# An antibody Fv against a DUF3887 protein

The target is a DUF3887 domain-containing protein from Acetobacteraceae: MKKLMCAGLTMAALTMVGLPAARAATSETALATTDMKQMLGAIAHPDYSAFVAPASDGFKASVDSKKFEAQAQIIDSKIPLAQPYSVKFITTQKVGQFINYIFEVTLHNGDQVLTSLNLDAGKVAGFHLL

The starting antibody Fv is: VH: QVQLVQSGAEVKKPGSSVKVSCKASGYTVRFYAISWVRQAPGQGLEYLGYIILGVGITNYNEKFKGRVTITADKSTSTAYMELSSLRSEDTAVYYCARRLPFLPPSGGLDVWGQGTMVTVSS VL: DVVMTQSPLSLPVTLGQPASISCRSSQSLEDLFGNNLLNWFQQRPGQSPRRLIYKASNRASGVPDRFSGSGSGTDFTLKISRVEAEDVGVYYCMQYFLQPHTFGQGTKLEIK

Predicted complex (target, then binder):
């Protein structure tokens, strides 16, 4: 139980009010949103390296680079990400020890799908299209 | 305890509509899908569509487009499936089932309702 | 739509003997992560379906270890290592990779 007494008394008081937690959650939400947009873009115009760039090593190992383009094309046939779409962060969901970031994707025809990802130490460890 | 409890059996005439309810309890329902599946007597299972209760996003099997409407009441954690312009071939047991759409795709209709018999006869 | 084809459609089996049910899809069920999005369900007479296997090979909670699933891509198998009387019913595979979700025709398992 080490106190950070040298780090400035005023910052500790603001931290006690929950400001660092709120800032950290906002920071991770911004990262998750950026990663979601990048990963959807990498499906829309198939690019394996761009898709796995924000991801953990375990996630990268789980995505077969040889099959990625064909599978992205199958996804595009049902969820047309090559057309304009928008991405809106909805909320988080705690599932076990993970924080799942949930997004609403509005497609060019107005159809909506939910997507999600989770972060582990700032890297994407899970990604889902609904 | 996770449960899906459906409304009771219905007898309907051709050309009418039916609305089946599915009340979810025992879990945080917000982003789970409630899917609807039917089974005609002596036949297999057929998927109708789903709704995500917390946000109201729906998806329909195109075979039923224009006849099926899936809705939800978030305050009661209840999903509804309405099938219109009923025909004798719509006679079936109608099931609701939950699907967890997020996390490693481990969810696929893991909890089922008890089923609702809908009989369409003149 | 993804067509799911089961064989056999009728499976008489002797108690204590193994059983094997095949399911073939009209296209790959493999997602971007190599997961095969294929479930197996059991429907006992007069009951709702019960999930046995998810992601082709993962046993659902409370399912006895005599049930196992295998396969990838388009070819999948459900095995029962030693059939018991309570295993009587109809078994369905279902893909949940692409909408609409689709089921196989069912395999009726009965004790001979």
């Amino acid at each position: 139980m080490k106190k950070l007494m040298c780090a400035g008394l005023t910052m500790a008081a603001l931290t006690m009010v929950g400001l660092p937690a709120a800032r950290a959650a906002t920071s991770e939400t911004a990262l998750a949103t950026t990663d979601m947009k990048q990963m959807l873009g990498a499906i829309a115009h198939p690019d394996y390296s761009a898709f796995v760039a924000p991801a953990s090593d375990g996630f990268k190992a789980s995505v077969d680079s040889k099959k990625f383009e064909a599978q992205a094309q199958i996804i595009d046939s049902k969820i047309p990400l090559a057309q304009p779409y928008s991405v809106k962060f909805i909320t988080t969901q705690k599932v076990g020890q993970f924080i799942n970031y949930i997004f609403e994707v509005t497609l060019h025809n107005g159809d909506q799908v939910l997507t999600s990802l989770n972060l582990d130490a700032g890297k994407v460890a899970g990604f889902h299209l609904l | 305890q996770v449960q899906l409890v459906q409304s009771g059996a219905e007898v309907k005439k051709p050309g009418s509509s039916v609305k089946v309810s599915c009340k979810a309890s025992g879990y945080t329902v917000r982003f789970y899908a409630i899917s609807w599946v039917r089974q005609a007597p002596g036949q297999g299972l057929e998927y109708l569509g789903y709704i995500i209760l917390g946000v109201g996003i729906t998806n329909y099997n195109e075979k039923f487009k224009g006849r099926v409407t899936i809705t939800a009441d978030k305050s009661t954690s209840t999903a509804y499936m309405e099938l219109s312009s009923l025909r004798s071939e719509d006679t079936a047991v109608y099931y609701c089932a939950r699907r967890l759409p997020f996390l490693p795709p481990s969810g696929g209709l893991d909890v089922w309702g008890q089923g609702t018999m809908v009989t369409v006869s003149s | 739509d993804v067509v799911m084809t089961q064989s056999p459609l009728s499976l008489p089996v002797t108690l204590g003997q193994p059983a094997s049910i095949s399911c073939r899809s009209s296209q790959s069920l493999e997602d971007l992560f190599g997961n095969n999005l294929l479930n197996w369900f059991q429907q006992r007479p007069g009951q709702s379906p019960r999930r046995l296997i998810y992601k082709a090979s993962n046993r659902a909670s409370g399912v006895p270890d005599r049930f196992s699933g295998s396969g990838s891509g388009t070819d999948f198998t459900l095995k029962i290592s030693r059939v018991e009387a309570e295993d009587v019913g109809v078994y369905y595979c279902m893909q949940y990779f692409l909408q609409p979700h689709t089921f196989g025709q069912g395999t009726k398992l009965e004790i001979k």

Binder residues carry H: or L: for the heavy or light chain, and target residues have no prefix. Numbering runs sequentially along each chain.

The site has two parts. The light chain meets the target's helices, around Phe51, Phe68 and Ile75, while the heavy chain lies across strands bearing Ile90, Ile102 and Leu114. All structures and effects here are computed predictions, not measurements, and real binding may differ. Each mutant is built on and compared with the current lead, initially the starting design.

## CDR-H3 and its surroundings

The first mutant is H:Val29→Ile + H:Pro101→Gly + H:Pro104→Glu + H:Ser106→Ala. H:Pro101 rests on Leu130 and H:Pro104 grazes His128; the other two have no lasting contact. The ranking is essentially unchanged. H:Ile29 brushes Gln93, and the other new residues stay clear. Leu130 loses H:Tyr50, H:Ile52 and the proline but gains H:Phe102, which may compensate.

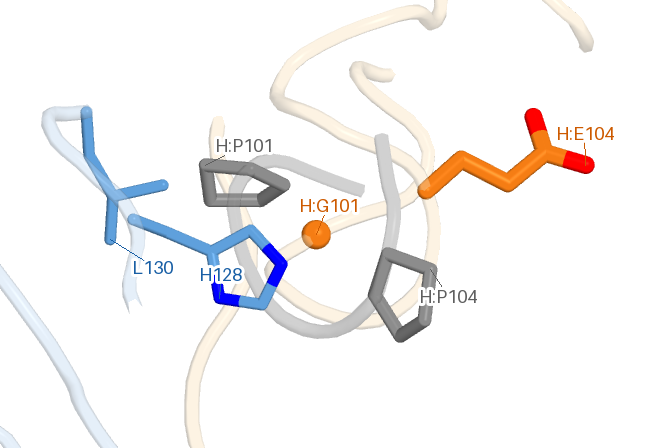
H:Pro101→Gly + H:Pro104→Glu near His128 and Leu130, with old side chains gray, new ones orange and target residues blue. Only one of the repeated predictions is pictured each time, with dashes for its possible hydrogen bonds; the text goes by what most predictions agree on, which may be fewer bonds.

H:Pro101→Gly + H:Phe102→Tyr + H:Leu103→Glu + L:Glu30→Leu spans both chains. Beside the proline on Leu130, H:Phe102 covers Ile102, Leu114, Thr115 and Ser116, and H:Leu103 meets Val95. L:Glu30 forms a salt bridge with Lys67 and a backbone hydrogen bond to Gln71. This mutant ranks lower and cannot be placed reliably on the target. Added polarity against hydrophobic strand residues and removal of the salt bridge are both plausible costs.

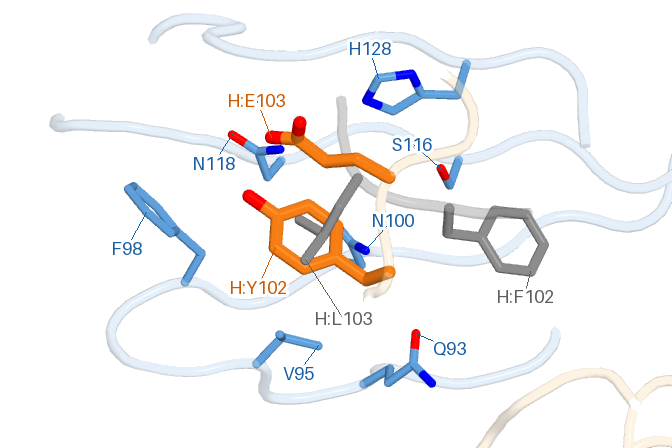
H:Phe102→Tyr + H:Leu103→Glu, shown with Val95, Ser116 and His128.

## CDR-L1 at the helices, CDR-H2 and CDR-H3 at the strands

In H:Tyr50→Phe + H:Ile52→Leu + H:Pro105→Thr + L:Leu32→Val, the original tyrosine touches Leu130, the isoleucine Leu114 and Leu130, and the proline just reaches His128. L:Leu32 sits among Phe51, Phe68, Gln71 and Ile75. The combination is computed to be strongly unfavorable, with no dependable binding geometry. Valine may be too short for that pocket, though any of the mutations could contribute.

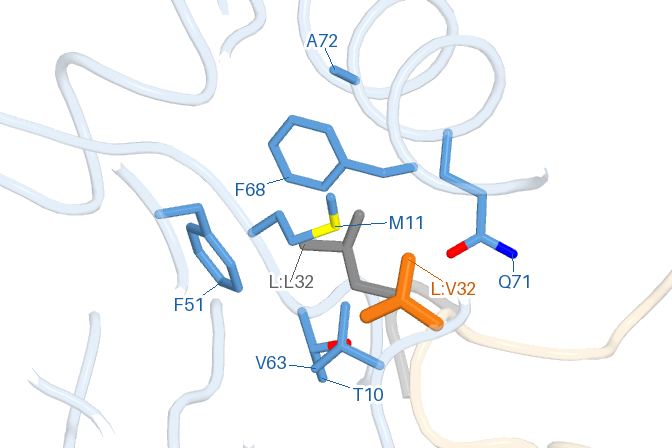
L:Leu32→Val, shown with Phe51, Phe68 and Gln71.

L:Leu32→His changes that pocket residue alone. It is predicted to destabilize the complex greatly, and the binder's placement becomes uncertain. A polar imidazole probably fares poorly among hydrophobic side chains, where it must shed water with few hydrogen bonds in return.

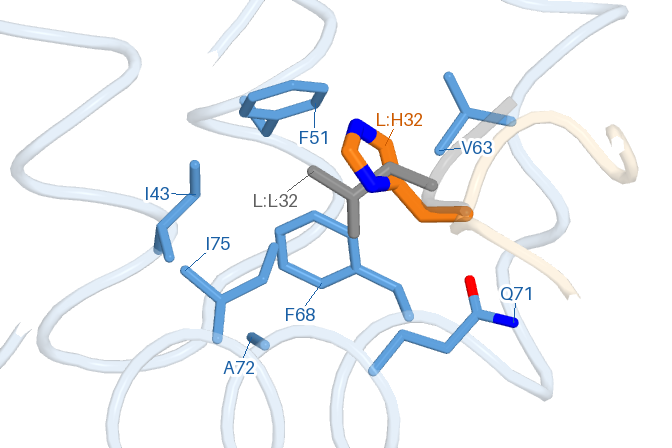
L:Leu32→His laid onto the current lead's pose, among Phe51, Phe68 and Ile75.

H:Phe102→Gln + L:Asp31→Tyr replaces the ring over Ile102 and Leu114 and an aspartate that skims Gln71. The pair ranks lower. H:Gln102 makes a backbone hydrogen bond to His128, while L:Tyr31 makes one to Gln71 and also bonds to the backbone of Leu129. L:Phe33 gains Ser62, but H:Tyr50 and H:Ile52 leave Leu130. The new hydrogen bonds apparently do not repay the lost hydrophobic packing.

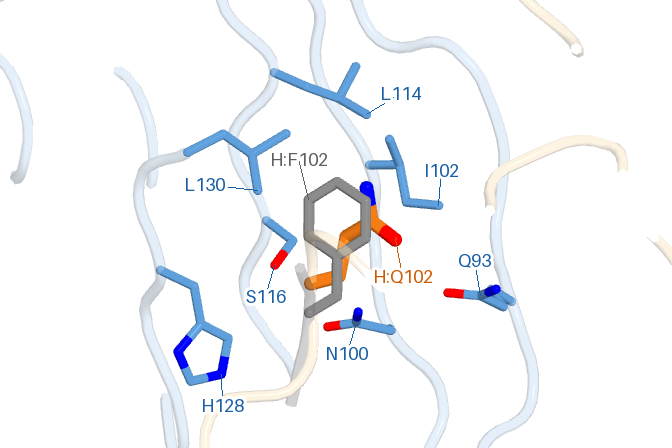
H:Phe102→Gln beside Ile102, Leu114 and His128.

Next, H:Ile52→Tyr + L:Leu32→Val enlarges the residue on Leu114 and Leu130 and shortens the one between Phe51 and Phe68. The mutant ranks far lower, without a well-defined pose. The recurring valine is a suspect, although crowding by tyrosine could also matter.

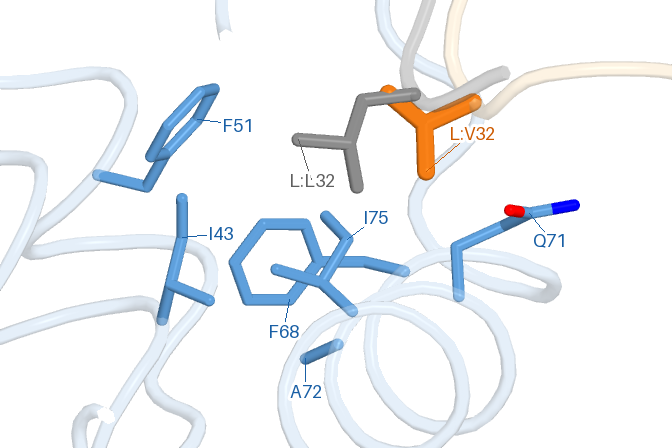
L:Leu32→Val with Ile43, Phe51, Phe68 and Ile75.

H:Tyr50→Ala + L:Gly34→Lys removes a ring from Leu130 and adds a side chain where glycine lightly meets Ser62. A large destabilization is predicted, and no trustworthy arrangement emerges. Lost packing could be responsible, or CDR-L1 may need glycine's small size and backbone freedom.

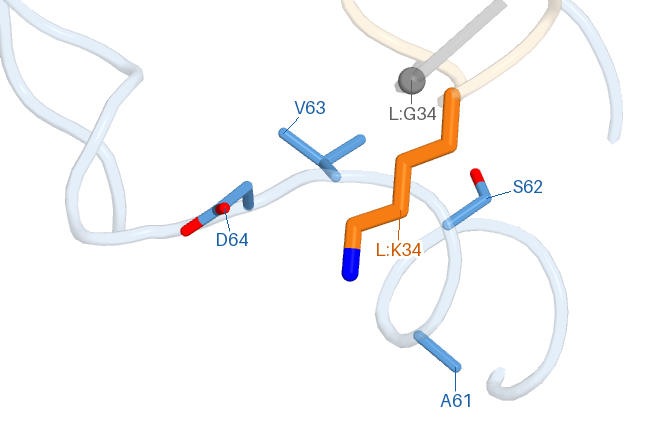
L:Gly34→Lys near Ser62, Val63 and Asp64.

L:Phe33→Gln exchanges a ring lying against Phe59, Val63 and Phe127 for an amide. The mutation is computed to be favorable, and this mutant becomes the current lead. Glutamine keeps the Phe59 contact and hydrogen-bonds to the backbone of Phe127, probably satisfying a polar group that the ring cannot. The binder also shifts, separating H:Phe31 from Ile102, H:Val55 from Leu114 and H:Ile57 from Gln112.

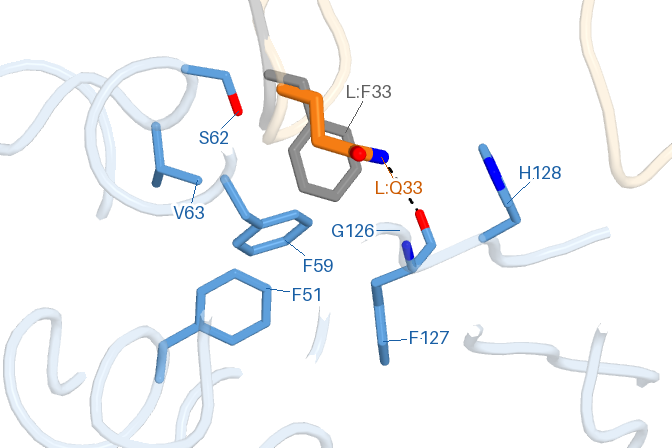
L:Phe33→Gln beside Phe59, Val63 and Phe127.

## CDR-H1 and CDR-H2 along the strands

H:Phe31→Leu + H:Ile52→Val trims residues that now touch Thr91 and Leu114, respectively. The pair ranks higher, and both mutations are carried forward. These contacts persist, H:Leu31 adds Gln93, and the pose moves again. Smaller side chains may let the heavy chain settle more comfortably, but neither mutation can be credited separately.

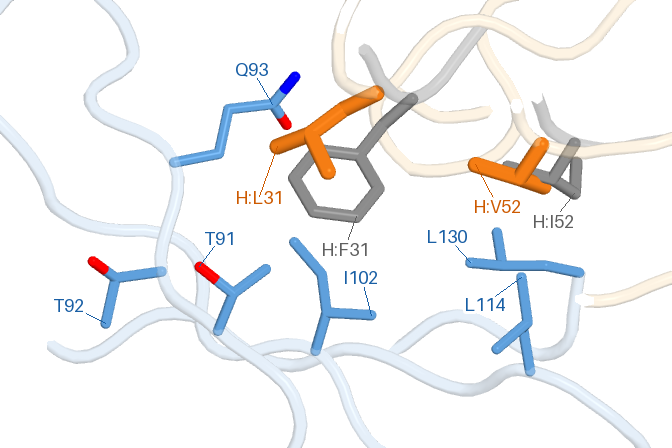
H:Phe31→Leu + H:Ile52→Val with Thr91, Gln93 and Leu114.

H:Asn59→Leu alters a residue with no persistent target contact. The effect is computed to be about neutral, so the current lead stays. Leucine finds no partner either, which likely explains the indifference, although H:Leu31 picks up Ile102.

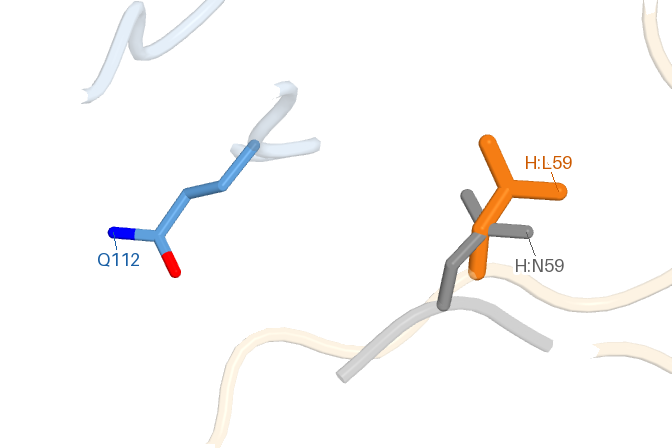
H:Asn59→Leu near Gln112.

In H:Val29→Leu + H:Arg30→Glu + H:Ser106→Ala + L:Leu29→Val, only the arginine starts out engaged, hydrogen-bonding to Thr91 and the backbone of Thr92. The set is predicted to stabilize the complex and passes into the current lead. None of the new residues holds a target contact, and H:Leu31 loses Thr91. The contacts do not explain this gain; loop shape or overall charge might.

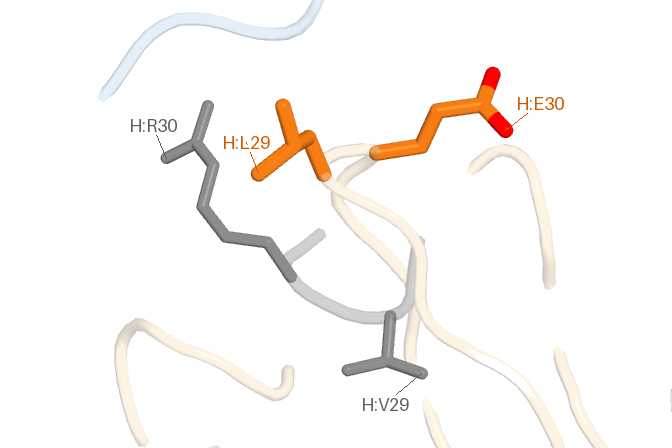
H:Arg30→Glu + H:Val29→Leu, with the old binder laid onto the new pose and no target residue close enough to draw.

## The CDR-L1 pocket, its rim and CDR-H3

The next mutant is H:Phe102→Asn + L:Ser28→Tyr + L:Glu30→Met + L:Gln33→Met. H:Phe102 now lies on Leu114 and Leu130, L:Ser28 skims Gln71 and Ile74, L:Glu30 holds Lys67 and Gln71, and L:Gln33 meets Phe59 and Phe127. Together the mutations are computed to be unfavorable. H:Asn102 touches Ser116 and Leu130, L:Tyr28 grazes Lys67, L:Met30 keeps the backbone bond to Gln71, and L:Met33 lies against Phe59, Gly126 and Phe127. The new packing probably cannot replace the hydrogen bond to Phe127, the Lys67 salt bridge and another lost bridge, from L:Asp1 to Lys78.

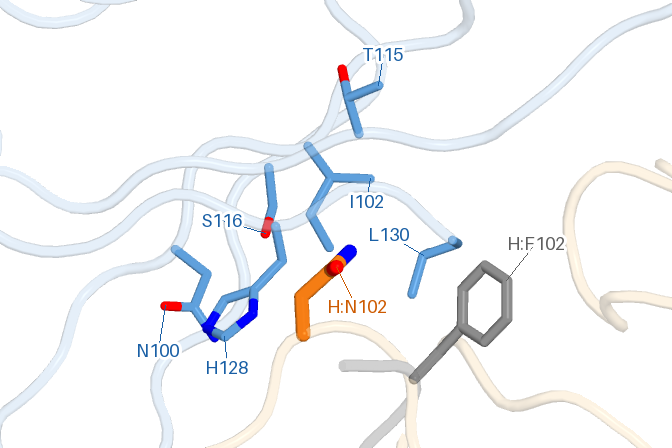
H:Phe102→Asn near Ser116 and Leu130, with the old binder laid onto the new pose.

L:Leu32→Phe enlarges the pocket residue, now surrounded by Ile43, Phe51, Phe68, Gln71, Ile75 and Phe127. It ranks about level with the current lead, and leucine stays. The ring meets the same neighbors, while H:Tyr50 gains packing with Leu114 and a hydrogen bond to the Leu130 backbone. The pocket seems to accept extra hydrophobic bulk without rewarding it.

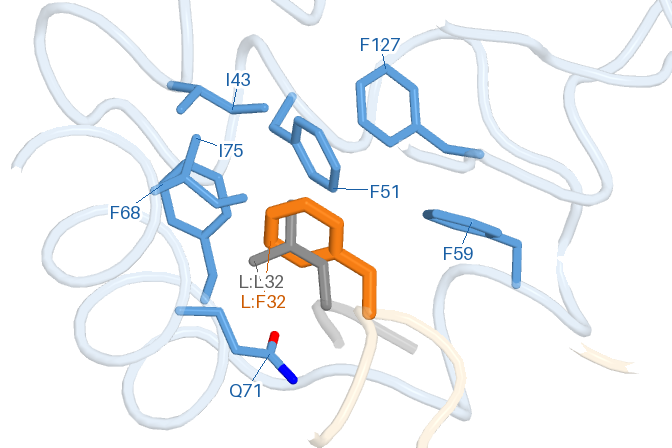
L:Leu32→Phe among Ile43, Phe51, Phe68 and Phe127.

L:Leu32→Thr puts a small, hydroxyl-bearing side chain among those same neighbors. This is computed to be highly unfavorable. Threonine reaches only Phe51 and Phe68, suggesting an underfilled pocket. Its shape resembles valine's, which strengthens the suspicion about the earlier L:Val32 mutants.

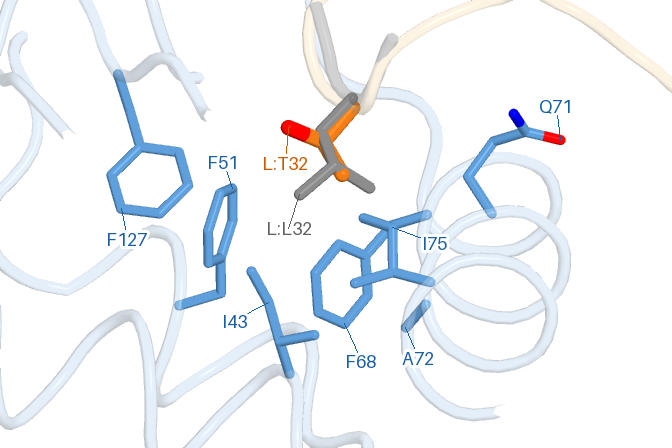
L:Leu32→Thr with Phe51, Phe68, Ile75 and Phe127.

At the rim, L:Glu30→Gln + L:Asp31→Ser neutralizes both the glutamate engaging Lys67 and Gln71 and the aspartate brushing Gln71. The mutant ranks lower. L:Gln30 only grazes its former partners, while L:Ser31 supplies a backbone hydrogen bond to Gln71. Since that bond is replaced, the missing salt bridge is the likelier cost.

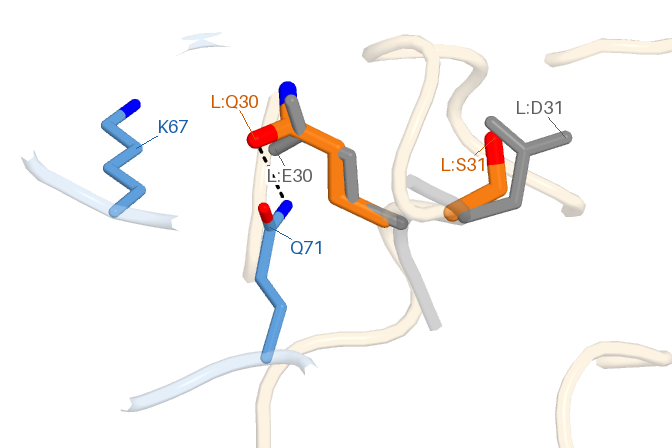
L:Glu30→Gln + L:Asp31→Ser beside Lys67 and Gln71.

H:Pro101→Thr + L:Glu30→Ser + L:Leu32→Val + L:Gln33→Lys changes a proline just reaching Gln93, along with the partners of Lys67, the pocket and the Phe127 backbone. The prediction is a severe destabilization, with the binding mode unresolved. Disturbing these CDR-L1 contacts together probably leaves the loop little to hold.

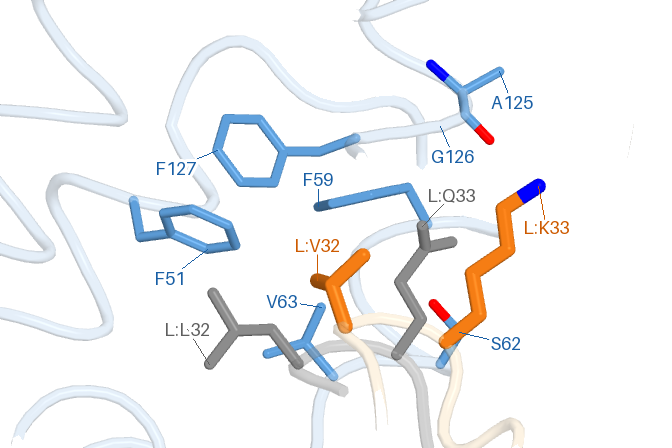
L:Leu32→Val + L:Gln33→Lys laid onto the current lead's pose, near Phe51, Phe59 and Phe127.

In H:Leu103→Val + H:Pro105→Gly + L:Gln33→Phe + L:Pro100→Asn, the original leucine covers Val95 and His128, and H:Pro105 also meets His128. The glutamine engages Phe59 and Phe127, and L:Pro100 skims Lys78. This combination ranks lower. L:Phe33 contacts Phe59, Ser62, Val63 and Phe127 without the hydrogen bond, and the other new residues make no lasting contact. H:Phe102 and L:Phe97 gain packing, but L:Asp1 loses its bridge to Lys78, L:Glu30 its bond to Gln71 and L:Leu32 its contact with Ile43. The result fits the earlier preference for glutamine, though reduced packing at H:103 and H:105 may contribute.

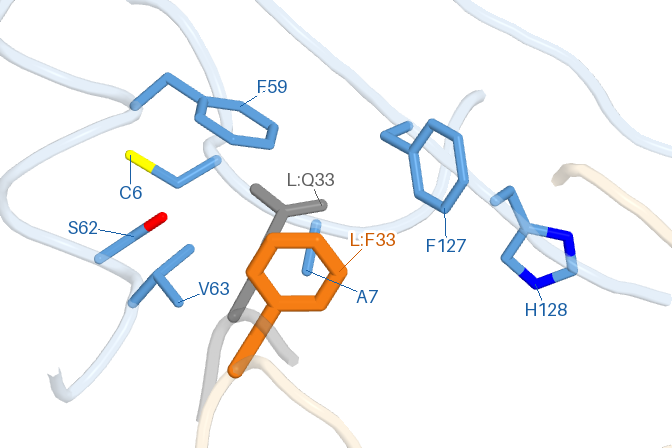
L:Gln33→Phe beside Phe59, Ser62, Val63 and Phe127.

## The whole interface

The best design ranks far higher than the start and has a confidently predicted interface. It carries H:Val29→Leu + H:Arg30→Glu + H:Phe31→Leu + H:Ile52→Val + H:Ser106→Ala + L:Leu29→Val + L:Phe33→Gln.

Its sequence is: VH: QVQLVQSGAEVKKPGSSVKVSCKASGYTLELYAISWVRQAPGQGLEYLGYIVLGVGITNYNEKFKGRVTITADKSTSTAYMELSSLRSEDTAVYYCARRLPFLPPAGGLDVWGQGTMVTVSS VL: DVVMTQSPLSLPVTLGQPASISCRSSQSVEDLQGNNLLNWFQQRPGQSPRRLIYKASNRASGVPDRFSGSGSGTDFTLKISRVEAEDVGVYYCMQYFLQPHTFGQGTKLEIK

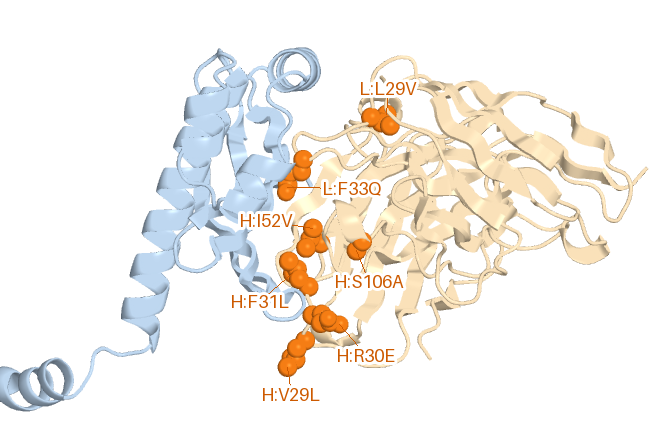
The final complex, with the target pale blue, the binder pale orange and side chains that differ from the start as orange spheres.

The predictions favor a binder anchored by CDR-L1. Position L:32 needs a sizable hydrophobic side chain, leucine or phenylalanine, in the pocket around Phe51 and Phe68. At L:33, glutamine is preferred to phenylalanine, apparently because it combines packing with a hydrogen bond to the Phe127 backbone. Glutamate at L:30 suits Lys67, though that evidence comes only from combined mutations.

On the strands, the favored model uses nonpolar contacts: H:Val55 and H:Ile57 around Ile90, and H:Phe102 through H:Pro105 across Val95, Leu114, His128 and the terminal Leu130. Leucine at H:31 and valine at H:52 are favored as a pair. Elsewhere, L:Phe97 meets Ile75, L:Asp1 pairs with Lys78, and H:Lys65 pairs with Asp111, despite the nearby like charge of H:Glu62.

Above all, the predictions argue against short or polar residues at L:32. With less certainty, they also discourage removing the charge at L:30 or exchanging the hydrophobic contacts of H:102 and H:103 for polar ones.